Side-chain edits in a nanobody designed against a colicin E3/pyocin S6 family cytotoxin

The target was a colicin E3/pyocin S6 family cytotoxin from Pseudomonadota, possibly a single domain of it.

Target sequence: MLANQRNRTLGLSKYIPAPKDLPGYPDAVSVKRKTPVQGGGMLRKRWKLKGGCICEWDSQHGEVEMYTKRGKHMGAFDPQTGAAIPGKGADPTRMIEP

Starting nanobody (the binder), numbered sequentially along its chain: QVQLQESGGGLVQAGGSLKLSCTASGLLSDFPAIGWFRQIARKKREFVASITTDDDDTNYLDSVKGRFIISRDDAKNTLYLQMNSLKPEDTAVYYCAASLDLTLIARPERYAYWGQGTQVTVSS

Backbone model:
Amino acid sequence: MLANQRNRTLGLSKYIPAPKDLPGYPDAVSVKRKTPVQGGGMLRKRWKLKGGCICEWDSQHGEVEMYTKRGKHMGAFDPQTGAAIPGKGADPTRMIEP
Amino acid sequence: QVQLQESGGGLVQAGGSLKLSCTASGLLSDFPAIGWFRQIARKKREFVASITTDDDDTNYLDSVKGRFIISRDDAKNTLYLQMNSLKPEDTAVYYCAASLDLTLIARPERYAYWGQGTQVTVSS
């Protein structure tokens, strides 16, 4: 929260704060954060979907990063529509702690 | 990249049967829901059937219920659609699709990944 406001005030980097809800994923439930933001100090906002998939907020692009229930990366998705973002598909080298 | 591939389409006489298959480059069990859609020429894609991968809960379009059976085989990483008592109105391109979410699984916009489709033609 405070680091988020500080970045926006200083205008030093592109930063899109996490929304409270995901209209594209109305079943999303906020869960305990685990993944460090690049640069450290904070953890990414995380939701879990019905069925076990995990969404994490990408504050640089304003998108959700989707992972399987086992933490395998599935790509970036639009938080408003739930649509996959072209060119941002699954990266098999990316894993998170579920 | 996740890729889906359908097979088993073809030409069949009314009253006949076909079995469609769908394979994936990754594990189908990684998707909360997988299913079949069809597109009749110049119409919107129509939901046909879905199955949830945790508990194999199935849903069907009313007009195919009792004639079509969705199933999957984890050992072969394959989704199936057994189509029986086929009618000319079942003629369509059939698509395999996978969703990362269980909400509104009859809606095509809820499916993140799609195959290229397989043609099914039912002659009278």
């Amino acid at each position: 929260m405070l680091a988020n406001q500080r970045n926006r005030t200083l205008g030093l980097s592109k930063y899109i704060p996490a929304p409270k809800d995901l209209p594209g994923y109305p079943d999303a439930v906020s869960v305990k954060r685990k993944t460090p933001v690049q640069g450290g100090g904070m953890l990414r906002k995380r939701w879990k979907l019905k069925g076990g998939c995990i969404c994490e907020w990408d504050s640089q692009h304003g998108e959700v990063e989707m992972y399987t229930k086992r933490g395998k990366h599935m790509g970036a998705f639009d938080p408003q529509t739930g649509a996959a973002i072209p060119g941002k598909g699954a990266d098999p080298t990316r894993m998170i702690e579920p | 990249q996740v890729q889906l591939q359908e097979s088993g389409g073809g030409l069949v006489q009314a009253g006949g049967s076909l079995k469609l298959s769908c394979t994936a480059s990754g594990l189908l069990s990684d998707f909360p829901a997988i299913g079949w859609f069809r597109q009749i020429a110049r119409k919107k894609r129509e939901f046909v059937a879905s199955i949830t991968t945790d508990d194999d809960d199935t849903n069907y379009l009313d007009s195919v219920k009792g004639r079509f059976i969705i199933s999957r085989d984890d050992a072969k990483n394959t989704l199936y659609l057994q189509m029986n008592s086929l009618k000319p109105e079942d003629t369509a391109v059939y698509y395999c699709a996978a969703s990362l979410d269980l909400t509104l699984i009859a809606r095509p916009e809820r499916y993140a990944y799609w195959g290229q489709g397989t043609q099914v033609t039912v002659s009278s």

All structures and outcomes described here were predicted by computation, and none was measured in an assay.

Trial 1. The binder received F31Y in CDR1 and L102T in CDR3. Phe31 had rested on target Met74, while Leu102 had lain against target Lys50 and Gly51, with a backbone-to-backbone hydrogen bond to Lys50. The variant scored below the starting design and was dropped. Tyr31 still met Met74, but Thr102 kept only the hydrogen bond. Elsewhere, binder Leu100, Ala112 and Tyr113 rearranged their contacts. The shorter, more polar threonine may have covered the target loop poorly, although neither edit was tested alone.

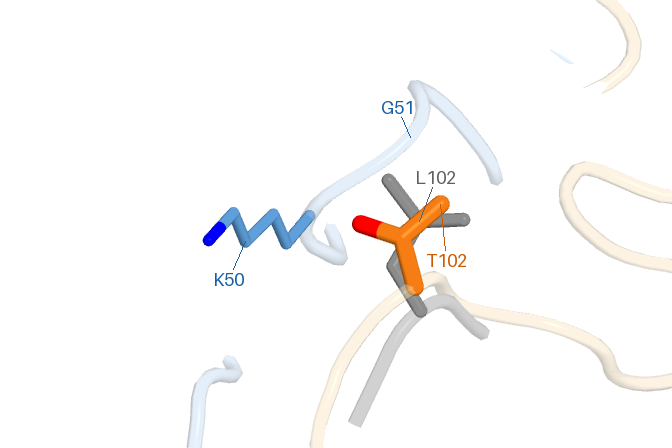
L102T beside target Lys50 and Gly51, with the old side chain in gray, the new one in orange and target residues in blue. The close-ups each come from a single predicted structure, whose polar contacts are dashed; a bond that most other predictions lack is treated as absent in the text.

Trial 2. L102I and Y113W were made in CDR3 of the starting design. Leu102 had the contacts just described, and Tyr113 had touched target Met74 and hydrogen-bonded to its backbone. The pair came out ahead in the prediction and became the best design so far. Ile102 stayed against Lys50 and Gly51, and Trp113 spanned target Met74 and Phe77, though both positions lost their hydrogen bonds. Binder Arg110 gained a hydrogen bond to the backbone of target Thr81, while binder Thr103 lost one to target Asp27. Broader nonpolar coverage by the indole ring may have outweighed the losses.

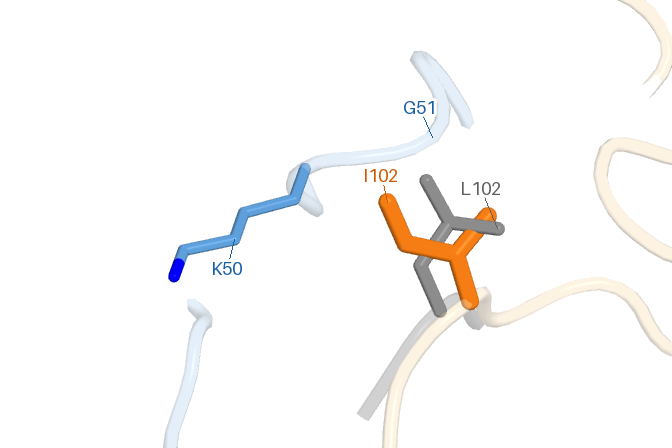
L102I next to target Lys50 and Gly51.

Trial 3. D30P in CDR1 was combined with T103N in CDR3. Asp30 had formed salt bridges with target Arg70 and Lys72, and Thr103 had leaned on target Asp27. The result scored far below the best design so far and was discarded. The binder could not be placed reliably on the target. Proline removes the charge and restricts the backbone, either of which could have unsettled CDR1, but Asn103 may also have contributed.

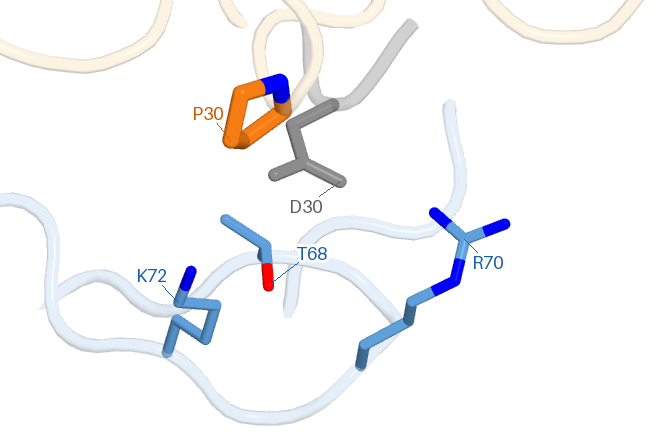
D30P with target Thr68, Arg70 and Lys72.

Trial 4. A112S added a hydroxyl to a CDR3 residue that had sat against target Phe77. This edit came out ahead in the prediction and was carried forward. Ser112 only grazed target Phe77 and Ala84, so the contacts did not explain the gain.

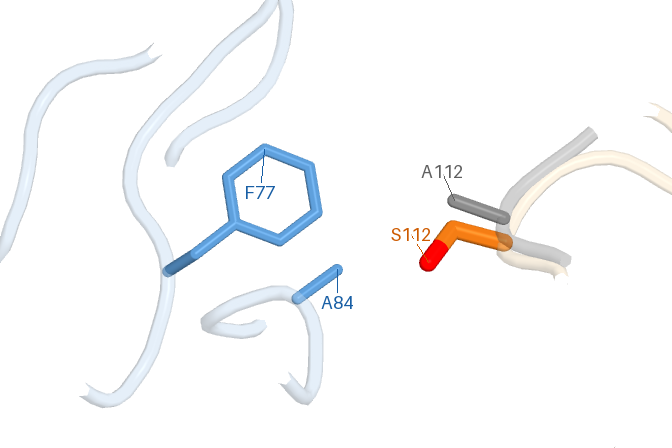
A112S near target Phe77 and Ala84.

Trial 5. W113Y restored the original tyrosine where tryptophan had covered target Met74 and Phe77. The reversion scored below the best design so far, and Trp113 was retained. Tyr113 touched Met74 and recovered the hydrogen bond to its backbone, but no longer packed against Phe77. This single edit suggested that covering both hydrophobic side chains was worth more than that bond.

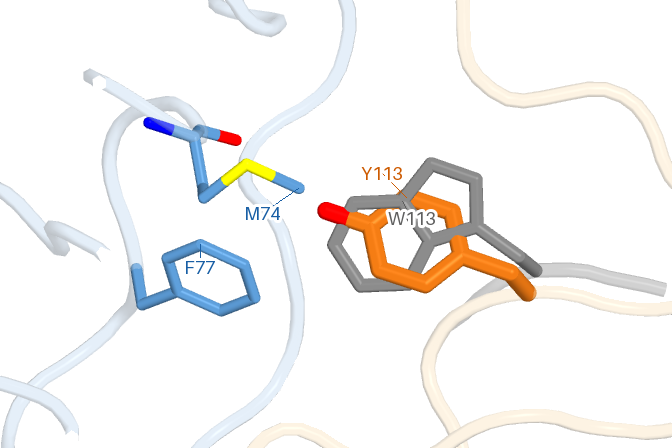
W113Y alongside target Met74 and Phe77.

Trial 6. D101F and I102L changed adjacent CDR3 residues. Asp101 had touched target Leu49 and lain close to the like charge of target Asp27, while Ile102 had contacted target Lys50 and Gly51. Together they came out ahead in the prediction, giving a new best design so far. Phe101 settled against target Tyr25, Leu49, Met66 and Gly82, Leu102 kept the isoleucine's partners, and binder Thr103 gained contact with target Pro26. Replacing a repelled carboxylate with a ring suited to this nonpolar patch was the likeliest cause, though the edits were not separated.

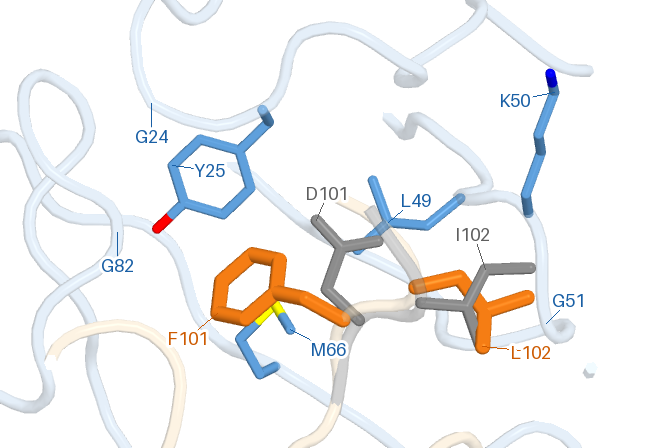
D101F and I102L among target Tyr25, Leu49, Lys50, Gly51, Met66 and Gly82.

Trial 7. D30S replaced the aspartate that had touched target Thr68 and paired with target Arg70 and Lys72. On its own, this edit fell far behind in the prediction, and it was not kept. No dependable binding position emerged. Serine is small and polar but cannot form salt bridges, which implied that the carboxylate helped anchor CDR1 to this basic loop.

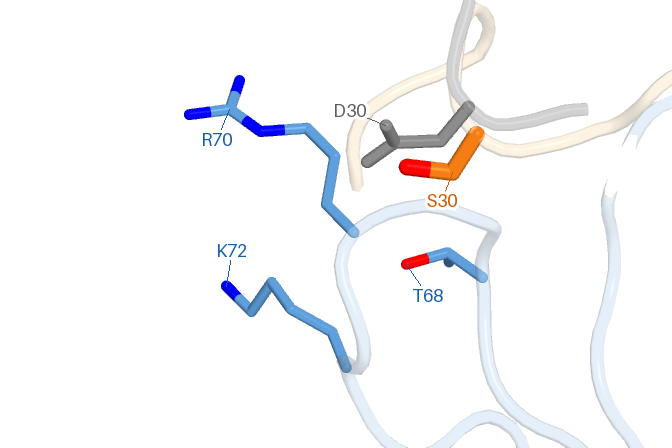
D30S facing target Thr68, Arg70 and Lys72.

Trial 8. D30A was paired with R110M in CDR3. Asp30 had engaged target Thr68, Arg70 and Lys72, and Arg110 had hydrogen-bonded to the backbone of target Gly24 and Thr81. The variant scored far below the best design so far and was set aside. Its placement on the target was uncertain. Methionine cannot donate arginine's hydrogen bonds, but trial 7 suggested that losing Asp30 could have been enough.

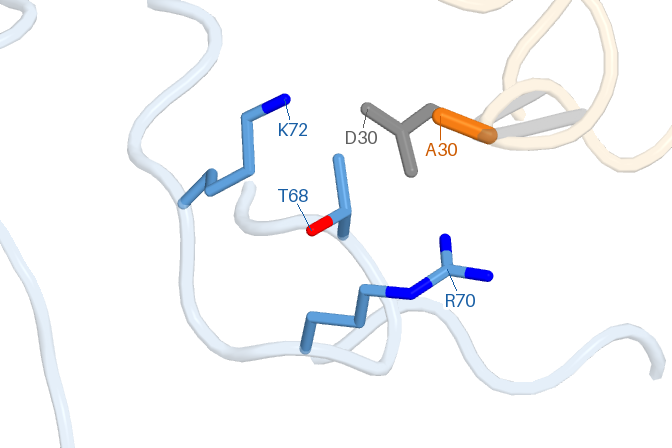
D30A near target Thr68, Arg70 and Lys72, with the variant laid onto the earlier design's pose.

Trial 9. S112W and W113M were introduced together. Ser112 had brushed target Phe77 and Ala84, whereas Trp113 had lain across target Met74 and Phe77. The combination came out far behind in the prediction and was dropped. Trp112 took over Met74 and Phe77, and Met113 found no lasting partner. Binder Arg110 lost its bond to target Thr81, and binder Asp54, in CDR2, lost a salt bridge with target Lys69. Moving the large ring by one position may have shifted the wider interface.

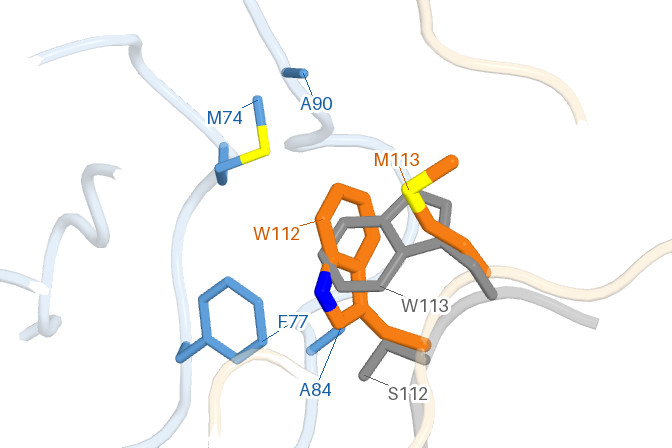
S112W and W113M with target Met74, Phe77, Ala84 and Ala90.

Trial 10. L100I accompanied F101A in CDR3. Leu100 had nestled against target Cys53, Met66, Met74 and Phe77, and Phe101 against target Tyr25, Leu49, Met66 and Gly82. This design scored far below the best design so far, which stayed in place. Ile100 preserved the leucine's contacts and added Tyr25, but Ala101 made no consistent contact. The links from binder Asp54 to target Lys69 and from binder Thr103 to target Pro26 also disappeared. The space vacated by the phenyl ring was the more probable cause, though isoleucine's effect was not isolated.

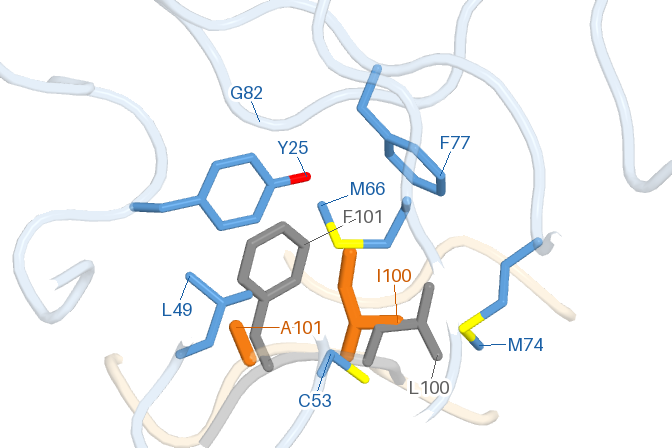
L100I and F101A amid target Tyr25, Leu49, Cys53, Met66, Met74, Phe77 and Gly82.

Trial 11. D30R and P32A both altered CDR1. Asp30 had been paired with target Arg70 and Lys72, and Pro32 had rested on target Gly51 and Cys53. In the prediction the variant came out far behind, and it was discarded. The complex had no well-defined arrangement. Arginine would be expected to repel the basic target loop, and alanine may also have made CDR1 more flexible.

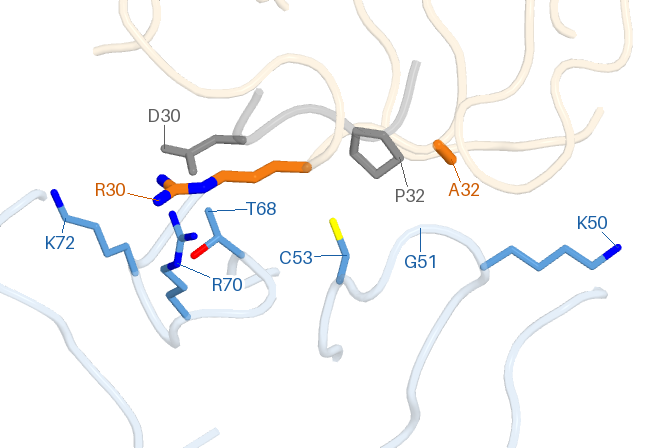
D30R and P32A with target Gly51, Cys53, Thr68, Arg70 and Lys72.

Trial 12. F101W enlarged the ring that had contacted target Tyr25, Leu49, Met66 and Gly82. Tryptophan scored far below phenylalanine, so Phe101 remained. Trp101 held on to Tyr25 alone, and binder Thr103 lost touch with target Pro26 and Asp27. The indole was probably too bulky for the site. Taken with trial 10, this pointed to a narrow size preference.

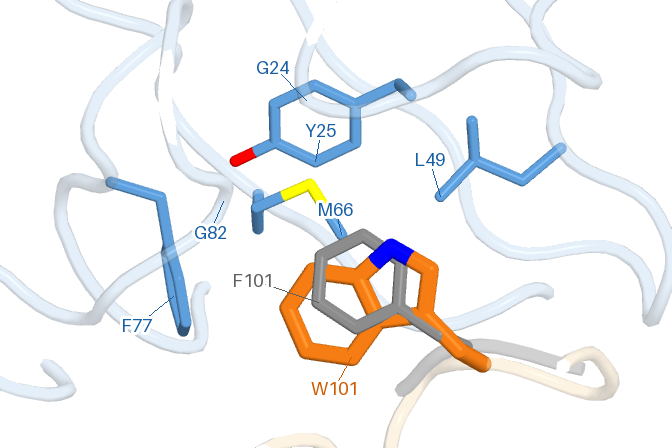
F101W near target Tyr25, Leu49, Met66 and Gly82.

Trial 13. S29M in CDR1 was made with L100F. Ser29 had only skimmed target Lys69 and Arg70, while Leu100 had contacted target Cys53, Met66, Met74 and Phe77. The pair came out far behind in the prediction and was not adopted. Met29 remained peripheral, just reaching Lys69. Phe100 left Met74 and extended to target Tyr25 and Leu49, while binder Phe101 lost Leu49, Met66 and Gly82. The adjacent rings appeared to compete for the same space, although a cost from Met29 was not excluded.

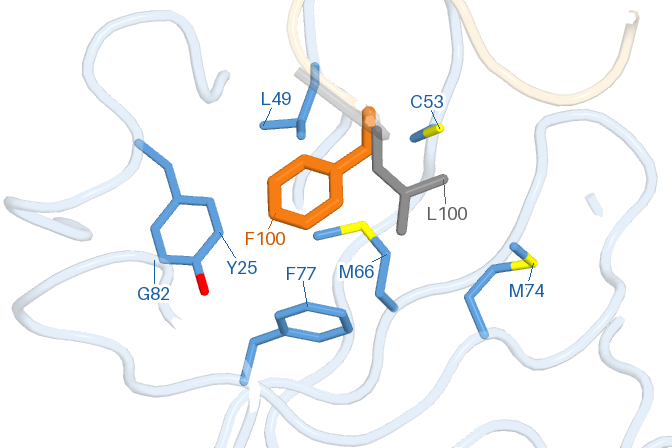
L100F among target Tyr25, Leu49, Cys53, Met66, Met74 and Phe77.

Trial 14. F31S and L100Y changed residues that had both touched target Met74, with Leu100 also meeting target Cys53, Met66 and Phe77. The variant scored far below the best design so far and was dropped. It yielded no trustworthy docking geometry. Serine would leave Met74 less covered, and tyrosine would bring bulk and a hydroxyl into a nonpolar site, so either edit could have been responsible.

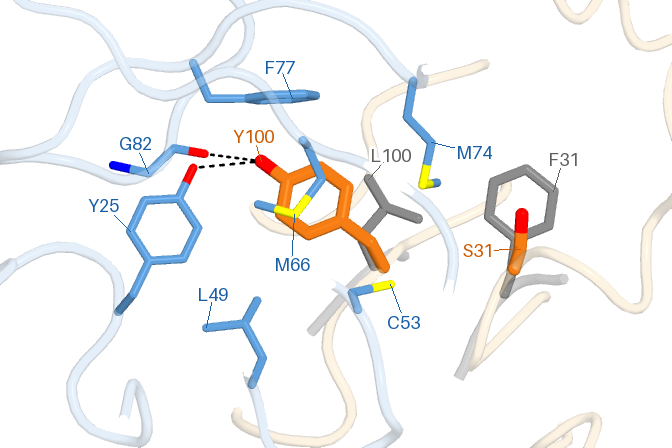
L100Y and F31S with target Cys53, Met66, Met74 and Phe77.

Trial 15. D30Y was combined with R110N. Asp30 had formed salt bridges with target Arg70 and Lys72, and Arg110 had reached the backbone of target Gly24 and Thr81. These edits came out far behind in the prediction, and neither was kept. The binder's position was left unresolved. Tyrosine lacks the negative charge, and asparagine was probably too short to make arginine's bonds.

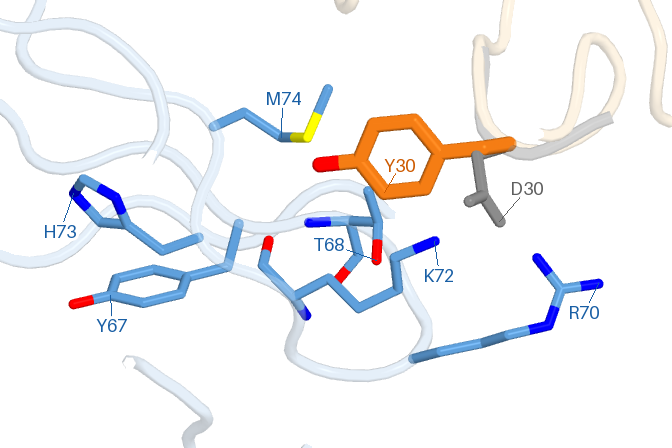
D30Y beside target Thr68, Arg70 and Lys72, with the variant laid onto the earlier design's pose.

Trial 16. F31L and L102N replaced the binder residues that had covered, respectively, target Met74 and the target loop at Lys50 and Gly51. The result scored far below the best design so far and was set aside. No reliable complex was modelled. As in trial 1, a polar residue at position 102 may have suited the loop poorly, but position 31 had changed on both occasions.

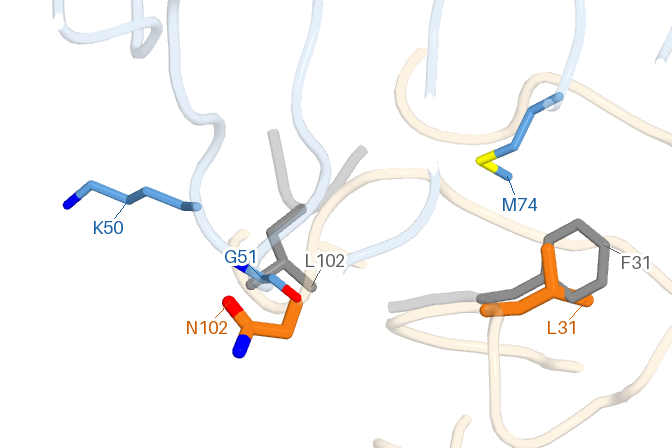
L102N and F31L near target Lys50, Gly51 and Met74.

Trial 17. D30E and D54P altered acidic residues in CDR1 and CDR2. Asp30 had paired with target Arg70 and Lys72, and Asp54 with target Lys69. The variant came out far behind in the prediction and was discarded. The binder adopted a different pose, in which Glu30 had no stable partner and Pro54 lay against target Thr68 and Met74. Keeping a negative charge at position 30 was not sufficient here, perhaps because glutamate was too long or because proline disrupted CDR2.

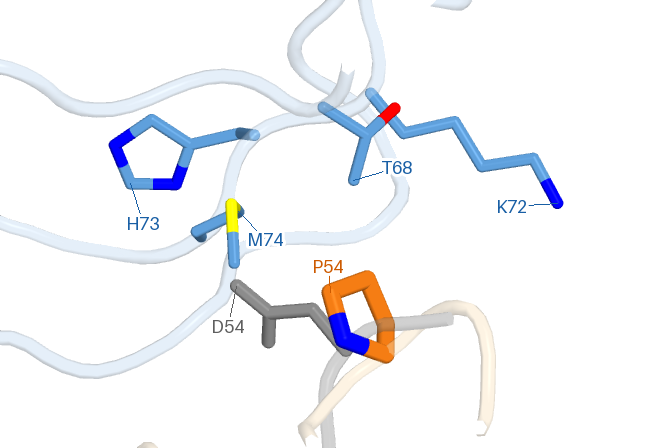
D54P with target Thr68, Lys72, His73 and Met74, with the old binder laid onto the new pose.

Trial 18. L100Y was paired with R110I. Leu100 had fitted against target Cys53, Met66, Met74 and Phe77, and Arg110 had bonded to the backbone of target Gly24 and Thr81. The design scored far below the best design so far and was not carried forward. As in trial 14, a variant with Tyr100 could not be positioned with confidence. Crowding was a plausible shared cause, though isoleucine also removed the hydrogen-bonding side chain at position 110.

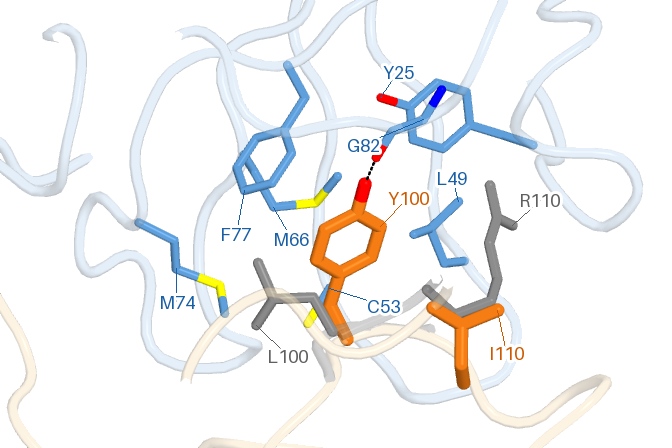
L100Y and R110I with target Tyr25, Cys53, Met66, Met74 and Phe77.

Trial 19. L100R and T103A were made in CDR3. Leu100 had occupied the nonpolar surface around target Met66 and Phe77, and Thr103 had touched target Pro26 and Asp27. The pair came out far behind in the prediction and was dropped. The modelled orientation was unreliable. Burying a long, charged side chain among hydrophobic residues was probably costly, and the smaller Ala103 may have added to the loss.

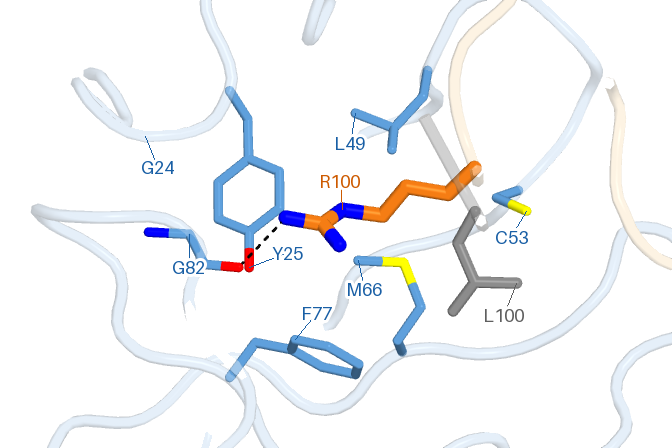
L100R among target Tyr25, Leu49, Cys53, Met66 and Phe77.

The best design overall was that of trial 6, which differed from the start by D101F, A112S and Y113W. It scored far above the starting design, and its interface was predicted with confidence.

Final sequence: QVQLQESGGGLVQAGGSLKLSCTASGLLSDFPAIGWFRQIARKKREFVASITTDDDDTNYLDSVKGRFIISRDDAKNTLYLQMNSLKPEDTAVYYCAASLFLTLIARPERYSWWGQGTQVTVSS

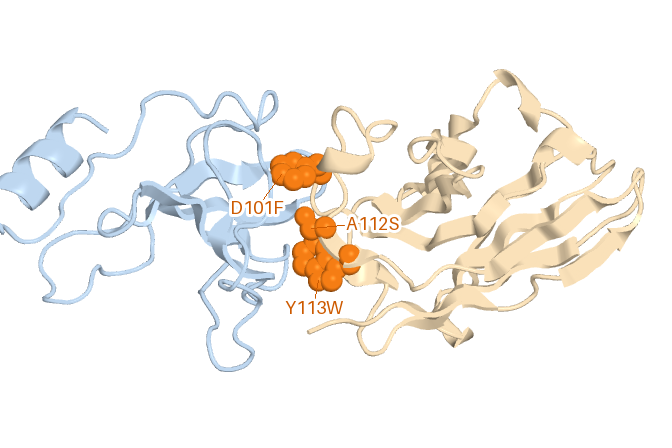
The whole final complex, with the target in pale blue, the binder in pale orange and the side chains that differ from the start as orange spheres.

Against this target, the predictions favored a closely fitted hydrophobic CDR3. Binder Leu100 lay on the target's strand residues Cys53, Met66, Met74 and Phe77, Phe101 filled the adjoining site at Tyr25, Leu49, Met66 and Gly82, and Trp113 spanned Met74 and Phe77. Leucine or isoleucine at binder position 102 suited target Lys50 and Gly51, and serine was preferred to alanine at position 112 for reasons that remained unclear.

The predictions also favored keeping the surrounding polar contacts, most clearly binder Asp30 against target Arg70 and Lys72. Binder Asp54 paired with target Lys69 and binder Arg110 bonded to the backbone of target Gly24 and Thr81, while binder Phe31, Pro32 and Thr103 supplied further packing. These supporting residues were changed only in combination, so their individual importance was less certain.

The clearest things to avoid were removing the carboxylate at position 30 and enlarging Phe101 to tryptophan. Paired edits also argued against a very small or acidic residue at 101, an aromatic or charged one at 100, a polar one at 102, and moving the tryptophan from 113 to 112.